User: How does a binder grip a helical surface made largely of alanines, with little more than methyl groups and backbone to hold and a few polar side chains around them? The target is a bacterial tRNA (guanine(46)-N(7))-methyltransferase, and I have a 69-residue minibinder.

Target sequence: MHSAIQSSHPNGEPSPALPGRSRPVTSNQEGLHPRLEATVRKHLATPFRRPPAPYSRQAYAALAARLAAHGGPLVLDSACGTGESTAALALRHPQALVVGVDQSAERIGRGLRKLGAGLPPNALLLRADVTDLWALLVQDGVRLARHYLLYPNPWPKAEHLQRRWHGHPRLRELLALGGRIELRTNWRLYAEEFQAALAWAGIASEMEAVRDDAPPLTPFERKYRASGHALVRLVAQAGNTPVER

Starting binder: PNNLTQKQRDDLVRVVEEFIRLAAPGEPARKAEAKKLGLDFMEKNRDDAEFFSVIQAALKVLFREFGFK

Predicted complex (target, then binder):
């Protein structure tokens, strides 16, 4: 069924955001989503049954082989875009295999071309569905040393709660991967919802402003910092979350 | 962690990349080539117990994810 609803707002549409241009998040929510607790508790209790896509399985096989060769530890940069953050993280974690994953073949391809020989030898960029990769890692009992969630799509409309990482049906796998989770976002409410979700899973976390005197991790962070808006950082140790395998 | 040499790590990465290049299109003849590549590499290195074990672990995942028996 076609939907005229999508076209009902042509007059109010902002100009398309240029790649890398920072903007404040606007939302119809004034506080935590009213269904947040129910959604999070459901997703922590209920397995998500969608099988991983074939292209994600193939990407996972490449990761698994690289991890077997390297021996660990493993650092994951989920939804890494073009992978500048993955390269920076590989320099910060020289003893780890640092893996950036993004579902966009176009962004991963651009990242590989742009970084070229500049991609550190302990870094790997992969095209895969991000949550499929989480599930495949969990299936094989792999634990992370660190998990970076840097400037995820905020999905600010209330109807999109389940597209936010903390509202996603695979939140269980995200937490089961363990390690030190670091979320960075330009939308404080996102971080507050994430922190609440962690608390319901029994995981303490600390929230603070991203300091503007440190090198930025991503092109988004560099450009948003130039706009003068505050960025939020949330850190948690996602240790002994039960895994059904 | 493991005690693999850098050459061993690089060799495994190259073999895995070639395996994936061969197997990804899904054509049966190409998949058979990939399987032979992996098994030949494993056999070539049977005298190094740690490396052999690492190769076996990598092939187990590759065979599972590409649908080999």
């Amino acid at each position: 069924m076609h939907s005229a609803i999508q076209s009902s707002h042509p007059n109010g549409e902002p100009s398309p955001a240029l790649p890398g241009r920072s903007r404040p998040v606007t939302s119809n929510q004034e506080g935590l989503h009213p269904r947040l607790e129910a959604t999070v508790r459901k997703h922590l209790a209920t397995p998500f049954r969608r099988p991983p896509a074939p292209y994600s399985r193939q990407a996972y096989a490449a990761l698994a082989a690289r991890l077997a060769a390297h021996g660990g530890p493993l650092v994951l940069d989920s939804a890494c875009g073009t992978g500048e953050s993955t390269a920076a993280l590989a320099l910060r974690h020289p003893q780890a295999l640092v893996v950036g994953v993004d579902q966009s073949a176009e962004r991963i391809g651009r990242g590989l071309r742009k970084l070229g020989a500049g991609l550190p030898p302990n870094a790997l960029l992969l095209r895969a569905d991000v949550t499929d990769l989480w599930a495949l890692l969990v299936q094989d009992g792999v634990r992370l040393a660190r998990h970076y969630l840097l400037y995820p799509n905020p999905w600010p409309k209330a109807e999109h709660l389940q597209r936010r990482w903390h509202g996603h049906p695979r939140l269980r796998e995200l937490l089961a991967l363990g390690g030190r989770i670091e979320l960075r976002t330009n939308w404080r409410l996102y971080a507050e919802e994430f922190q609440a979700a962690l608390a319901w899973a029994g995981i303490a976390s600390e929230m603070e402003a991203v300091r503007d005197d440190a090198p930025p991790l991503t092109p988004f962070e560099r450009k948003y910092r130039a706009s003068g808006h505050a960025l939020v950082r949330l850190v948690a140790q996602a240790g002994n979350t039960p895994v059904e395998r | 962690p493991n005690n693999l040499t850098q050459k061993q790590r690089d060799d495994l990465v190259r073999v895995v990349e070639e395996f994936i290049r061969l197997a990804a299109p899904g054509e049966p003849a190409r998949k058979a080539e990939a399987k032979k590549l992996g098994l030949d590499f494993m056999e070539k290195n049977r005298d190094d117990a740690e490396f052999f074990s690492v190769i076996q672990a990598a092939l187990k995942v590759l065979f599972r994810e590409f649908g080999f028996k």

Advisor: The available means are close nonpolar packing, hydrogen bonds and charge pairing. The binder faces the site with helices 1 and 3 and its N-terminal loop. All structures and binding effects here come from computational prediction, not from laboratory measurement. Each candidate is built on, and compared with, the best design so far, called the template.

User: Binder F66, in helix 3, rests against target Q58. Is the binder improved by F66L?

Advisor: It appears so in the prediction, and F66L enters the template. Leucine keeps the Q58 contact, while binder L62 and E65 ease off target A61. A smaller, nonaromatic side chain may fit more comfortably here.

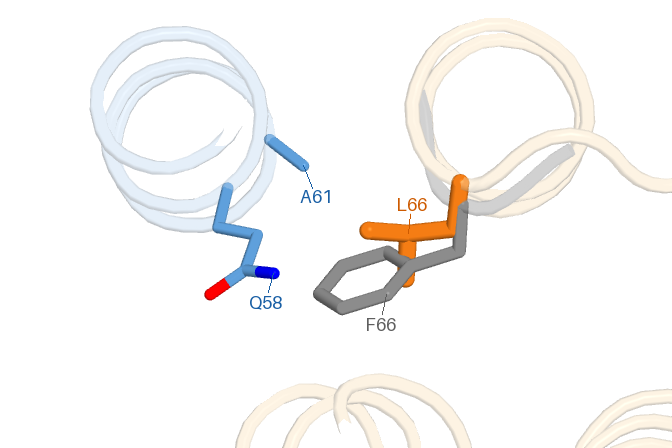
F66L beside target Q58 and A61, with the old side chain gray, the new one orange and target residues blue. Only one of the repeated predictions is pictured each time, with dashes for its possible hydrogen bonds; the text counts only contacts that most of the models share.

User: Binder V54, also in helix 3, sits against target A68. What happens to binding with V54A?

Advisor: Predicted binding deteriorates, so the template keeps valine. Alanine still reaches A68, but with two fewer carbons it probably covers that small residue less fully.

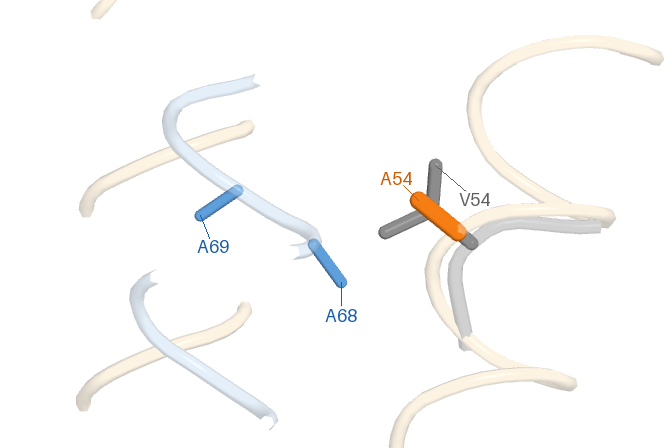
V54A with target A68 and A69.

User: In binder helix 1, V16 contacts target A65 and A24 grazes target Q58. Would one anticipate V16Y/A24L binding less well than the template?

Advisor: No, comparable binding is anticipated, and neither replacement is kept. Tyrosine stays on A65 and leucine settles against Q58. Elsewhere some contacts form, but binder A58 loses target A65 and binder V61 loses target A61. The extra bulk seems to redistribute packing without adding strength.

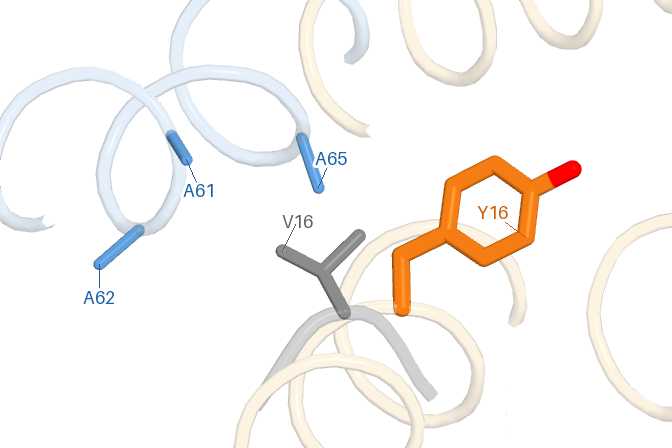
V16Y with target A61, A62 and A65.

User: I'm deciding whether to order F68V. Binder F68 lies in the C-terminal loop and has no lasting contact with the target. Does this candidate bind better or worse?

Advisor: Better, by prediction, so F68V joins F66L in the template. Valine makes no consistent contact either, so the interface does not explain the gain.

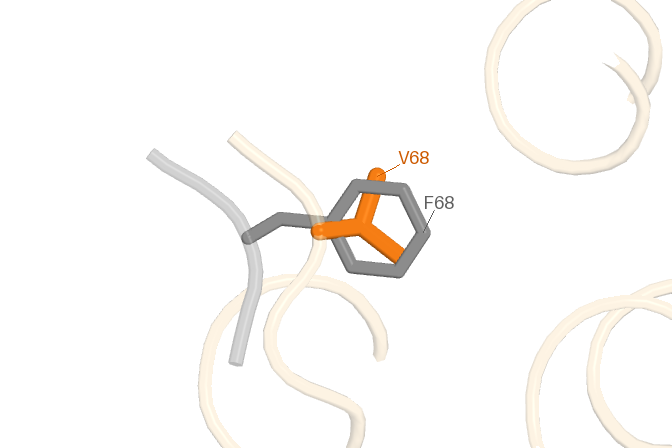
F68V, with no target residue near enough to be drawn.

User: Does V54A, trimming the valine that meets target A68, impair binding in this updated template?

Advisor: Yes, modelled binding is impaired, and valine stays. The alanine still touches A68, and binder N2 picks up target G71, but that apparently cannot make up for the thinner packing.

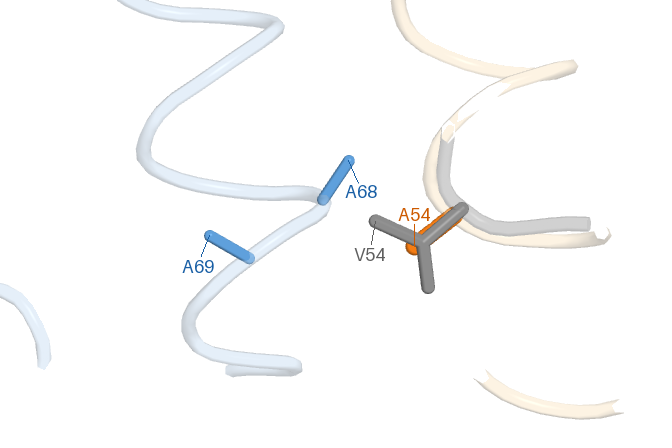
V54A beside target A68 and A69.

User: Binder P1, in the N-terminal loop, only brushes target H70, G71 and G72. Is the binder improved by P1M/V54A, which also shortens the valine on target A68?

Advisor: It appears not; computed binding worsens and the template stands. Methionine lies against H70, while binder A54 hardly reaches A68. Since V54A is unfavorable alone, it could account for the loss, and methionine offers no evident rescue.

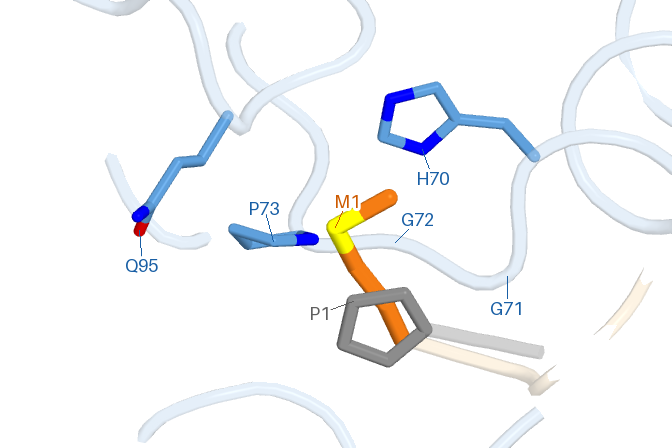
P1M with nearby target residues, including H70, G71 and G72.

User: In the same loop, binder N2 hydrogen-bonds to the backbone of target A68 and A69. What happens when the binder carries N2Y?

Advisor: Binding is expected to deteriorate, so asparagine remains. Tyrosine leans on target A68 and G71 but makes neither hydrogen bond. Backbone groups near the end of a helix often lack partners, and a small amide probably satisfies them better than an aromatic ring does.

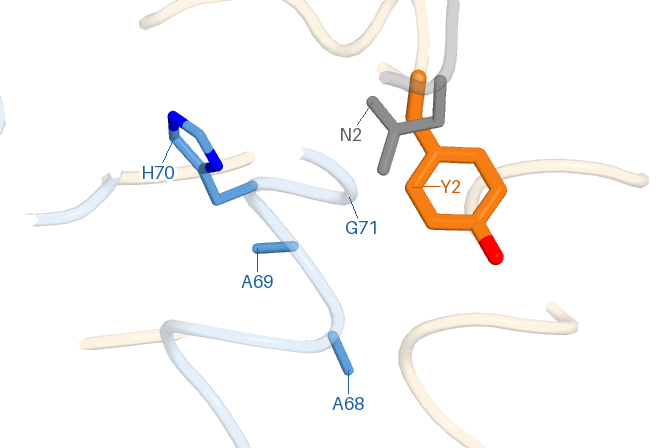
N2Y with target A68, A69, H70 and G71.

User: Binder P1 skims target H70 through G72, and binder L12, in helix 1, contacts target A69. Would one anticipate weaker binding from P1A/L12I?

Advisor: No, the prediction is about level, and the template is unchanged. Binder A1 forms a backbone-to-backbone hydrogen bond with target G71. Isoleucine only grazes A69, and binder R9 loses its hold on that residue while binder V54 gains one. These gains and losses may cancel.

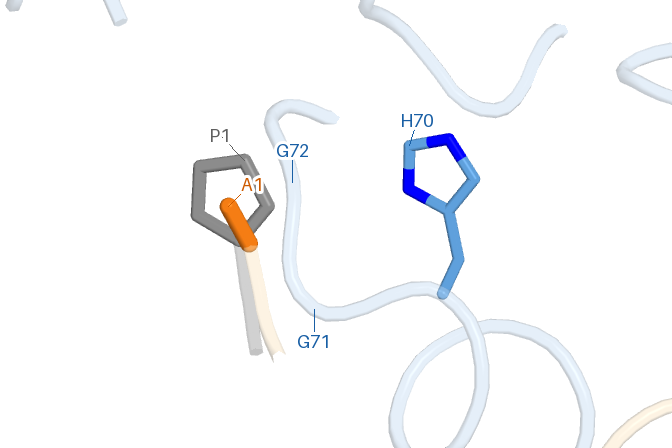
P1A with target H70, G71 and G72.

User: Binder R9, in helix 1, lies against target A69 and hydrogen-bonds to its backbone, while V54 covers target A68. If I order R9M/V54A, should I expect better or worse binding?

Advisor: Far worse; predicted binding drops sharply, and the candidate is set aside. Binder A54 still meets A68, but methionine scarcely touches A69, and binder L12 loses A69 too. The drop exceeds that of V54A alone, suggesting that methionine adds to the damage in this pairing, perhaps because packing loosens over two adjacent alanines at once.

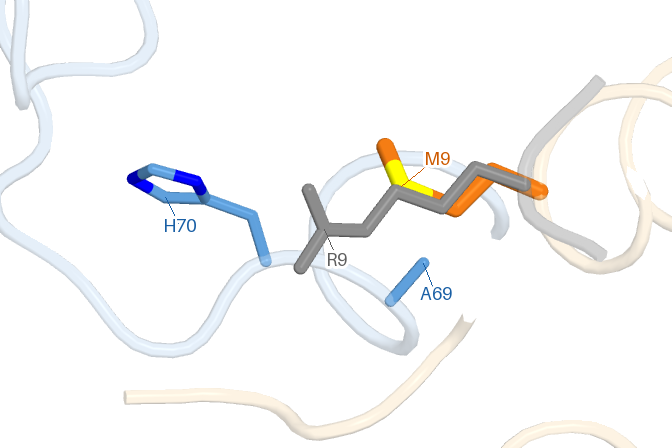
R9M with target A69 and H70.

User: Binder V16 sits on target A65, and binder L62, in helix 3, now only skims target A61. Does V16I/L62A impair binding?

Advisor: No, it greatly improves predicted binding, and both replacements enter the template. Isoleucine stays on A65, and alanine remains at the fringe of A61. Binder I20 takes over the A61 contact from binder V61, and binder E65 gains a hydrogen bond to target Q139. The helices may settle better against the site, though this candidate alone cannot say which replacement is responsible.

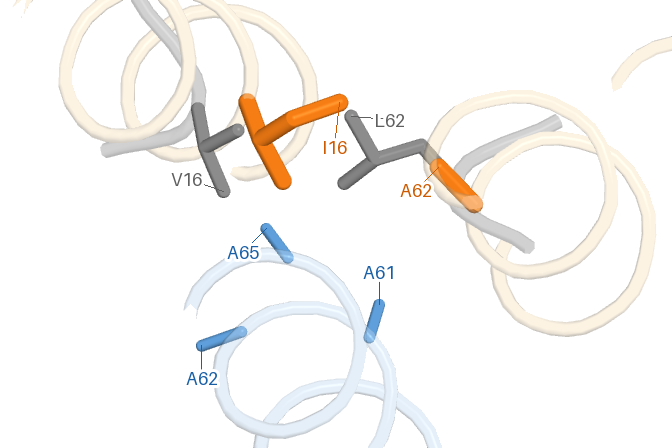
V16I/L62A with target A61, A62 and A65.

User: Is the binder improved by I16V, which returns the residue on target A65 to valine while keeping A62?

Advisor: It appears not; computed binding hardly changes, and the template retains I16. Valine contacts A65 too. Since either residue serves, L62A probably supplies most of the preceding gain, perhaps by removing bulk that hinders the seating of its neighbors.

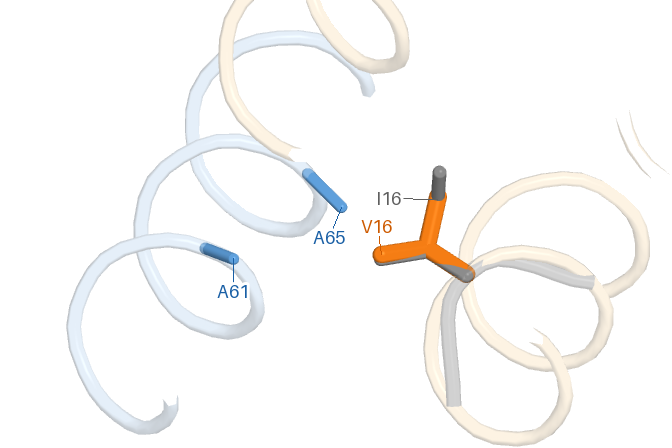
I16V with target A61 and A65.

User: Binder V13, in helix 1, leans on target R66. What happens to binding with V13I?

Advisor: It is predicted to stay level, so V13 remains. Isoleucine meets the same arginine, whose long, flexible side chain may accommodate an extra carbon without profiting from it.

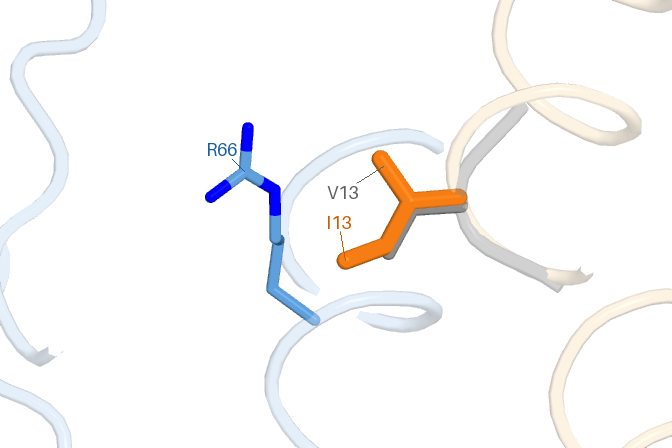
V13I with target R66.

User: Would one anticipate R9H binding less well, given that the binder's arginine both touches target A69 and hydrogen-bonds to its backbone?

Advisor: No, similar binding is expected, and the template keeps R9. Histidine rests against target R66 and A69 without the hydrogen bond. Binder N2 gains packing on A69 as binder L12 loses it. Either the bond contributes little or the new contacts compensate.

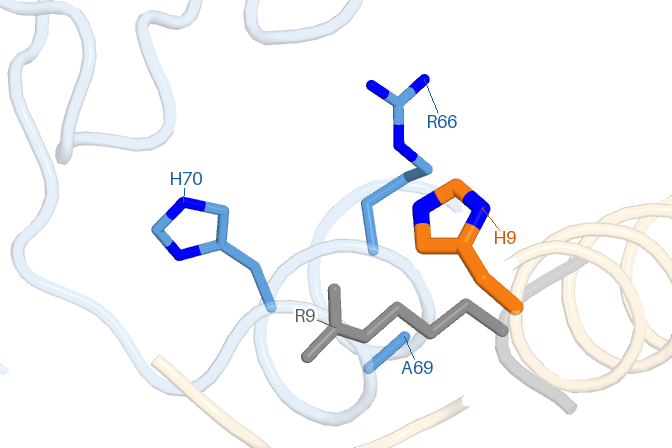
R9H with target R66, A69 and H70.

User: I'm also weighing an order for R9Q, replacing that same arginine on target A69. Better or worse than the template?

Advisor: Neither; modelled binding is about the same, and it is not adopted. Glutamine keeps the packing on A69 and also lacks the hydrogen bond. That bond and the positive charge therefore look dispensable, so their loss alone is unlikely to explain R9M/V54A.

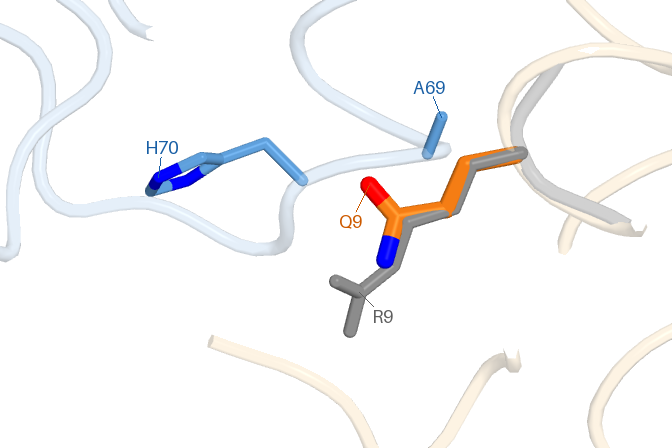
R9Q with target A69 and H70.

User: In helix 3, binder R64 forms a salt bridge with target D140, while binder E65 lies against target R57 and Y60 and hydrogen-bonds to target Q139. Does R64N/E65W impair binding?

Advisor: Yes, predicted binding is severely impaired, and the template stands. The candidate cannot be placed reliably on the target, so its contacts are unknown. Plausibly, short, neutral asparagine forfeits the salt bridge and tryptophan crowds a polar spot, but the two effects cannot be separated.

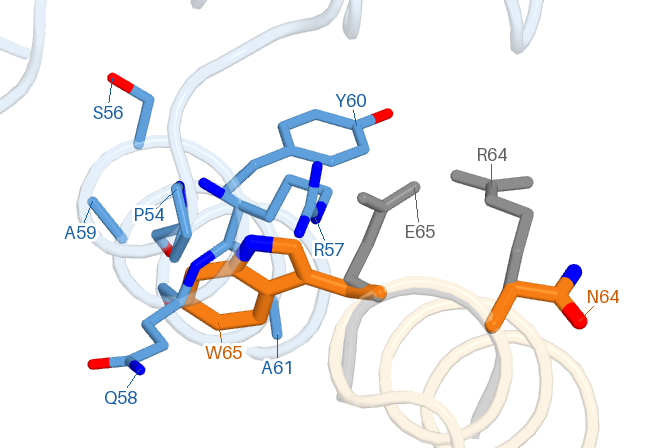
R64N/E65W laid onto the template's pose, with target residues including R57, Q58, Y60 and A61.

User: Binder L12 rests on target A69 from within helix 1. Is the binder improved by L12P?

Advisor: It appears not; predicted binding worsens, so leucine stays. Proline gives up A69 and merely brushes target A65. Other contacts shift, and binder N2 loses its hydrogen bond to target A68. Proline lacks the backbone NH that a helix relies on, so distortion probably compounds the lost packing.

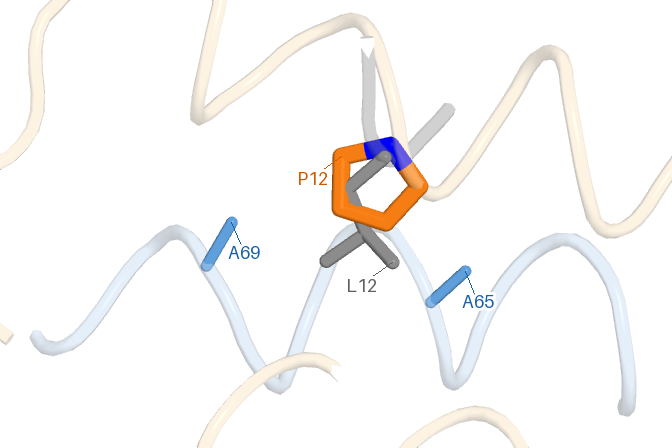
L12P with target A65 and A69.

User: What happens with P1Q, at the binder proline that lightly touches target H70, G71 and G72?

Advisor: Binding is expected to stay level, and P1 is retained. Like alanine before it, glutamine makes a backbone-to-backbone hydrogen bond with G71. A bond at a presumably mobile chain end may be worth little.

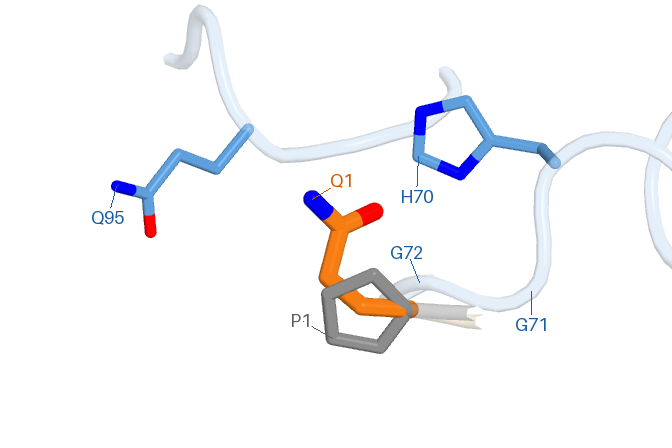
P1Q with target H70, G71, G72 and Q95.

User: Which design comes out best overall?

Advisor: The template carrying V16I/L62A/F66L/F68V. It is predicted to bind far better than the start, and its interface is modelled with confidence.

Its sequence is: PNNLTQKQRDDLVRVIEEFIRLAAPGEPARKAEAKKLGLDFMEKNRDDAEFFSVIQAALKVAFRELGVK

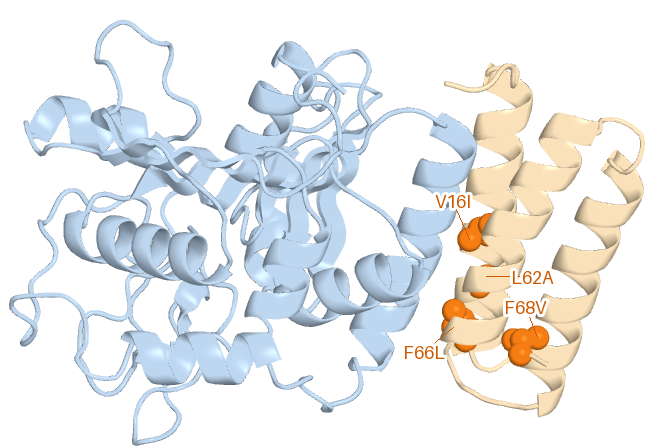
The final complex, with the target pale blue, the binder pale orange and side chains that differ from the start as orange spheres.

User: So what does this target want from a binder?

Advisor: The predictions favor aliphatic side chains fitted closely over its alanines: binder V54 on target A68, L12 on target A69, isoleucine or valine at 16 on target A65, and I20 on target A61 and A62. Binder V13, A58 and V61 complete the patch, although I20, A58 and V61 are never varied. Less bulk is favored nearby, with alanine at binder position 62, leucine at 66 and, for reasons the contacts leave open, valine at 68.

They also favor polar anchors at both ends. Binder N2 bonds to the target backbone at one, and the binder pair R64 and E65 meets target D140 and Q139 at the other. Binder position 1 tolerates change, and position 9 accepts arginine, histidine or glutamine.

The changes to avoid, on these predictions, are alanine at 54, especially alongside methionine at 9, tyrosine at 2, proline at 12, and exchanging the charged pair at 64 and 65 for asparagine and tryptophan.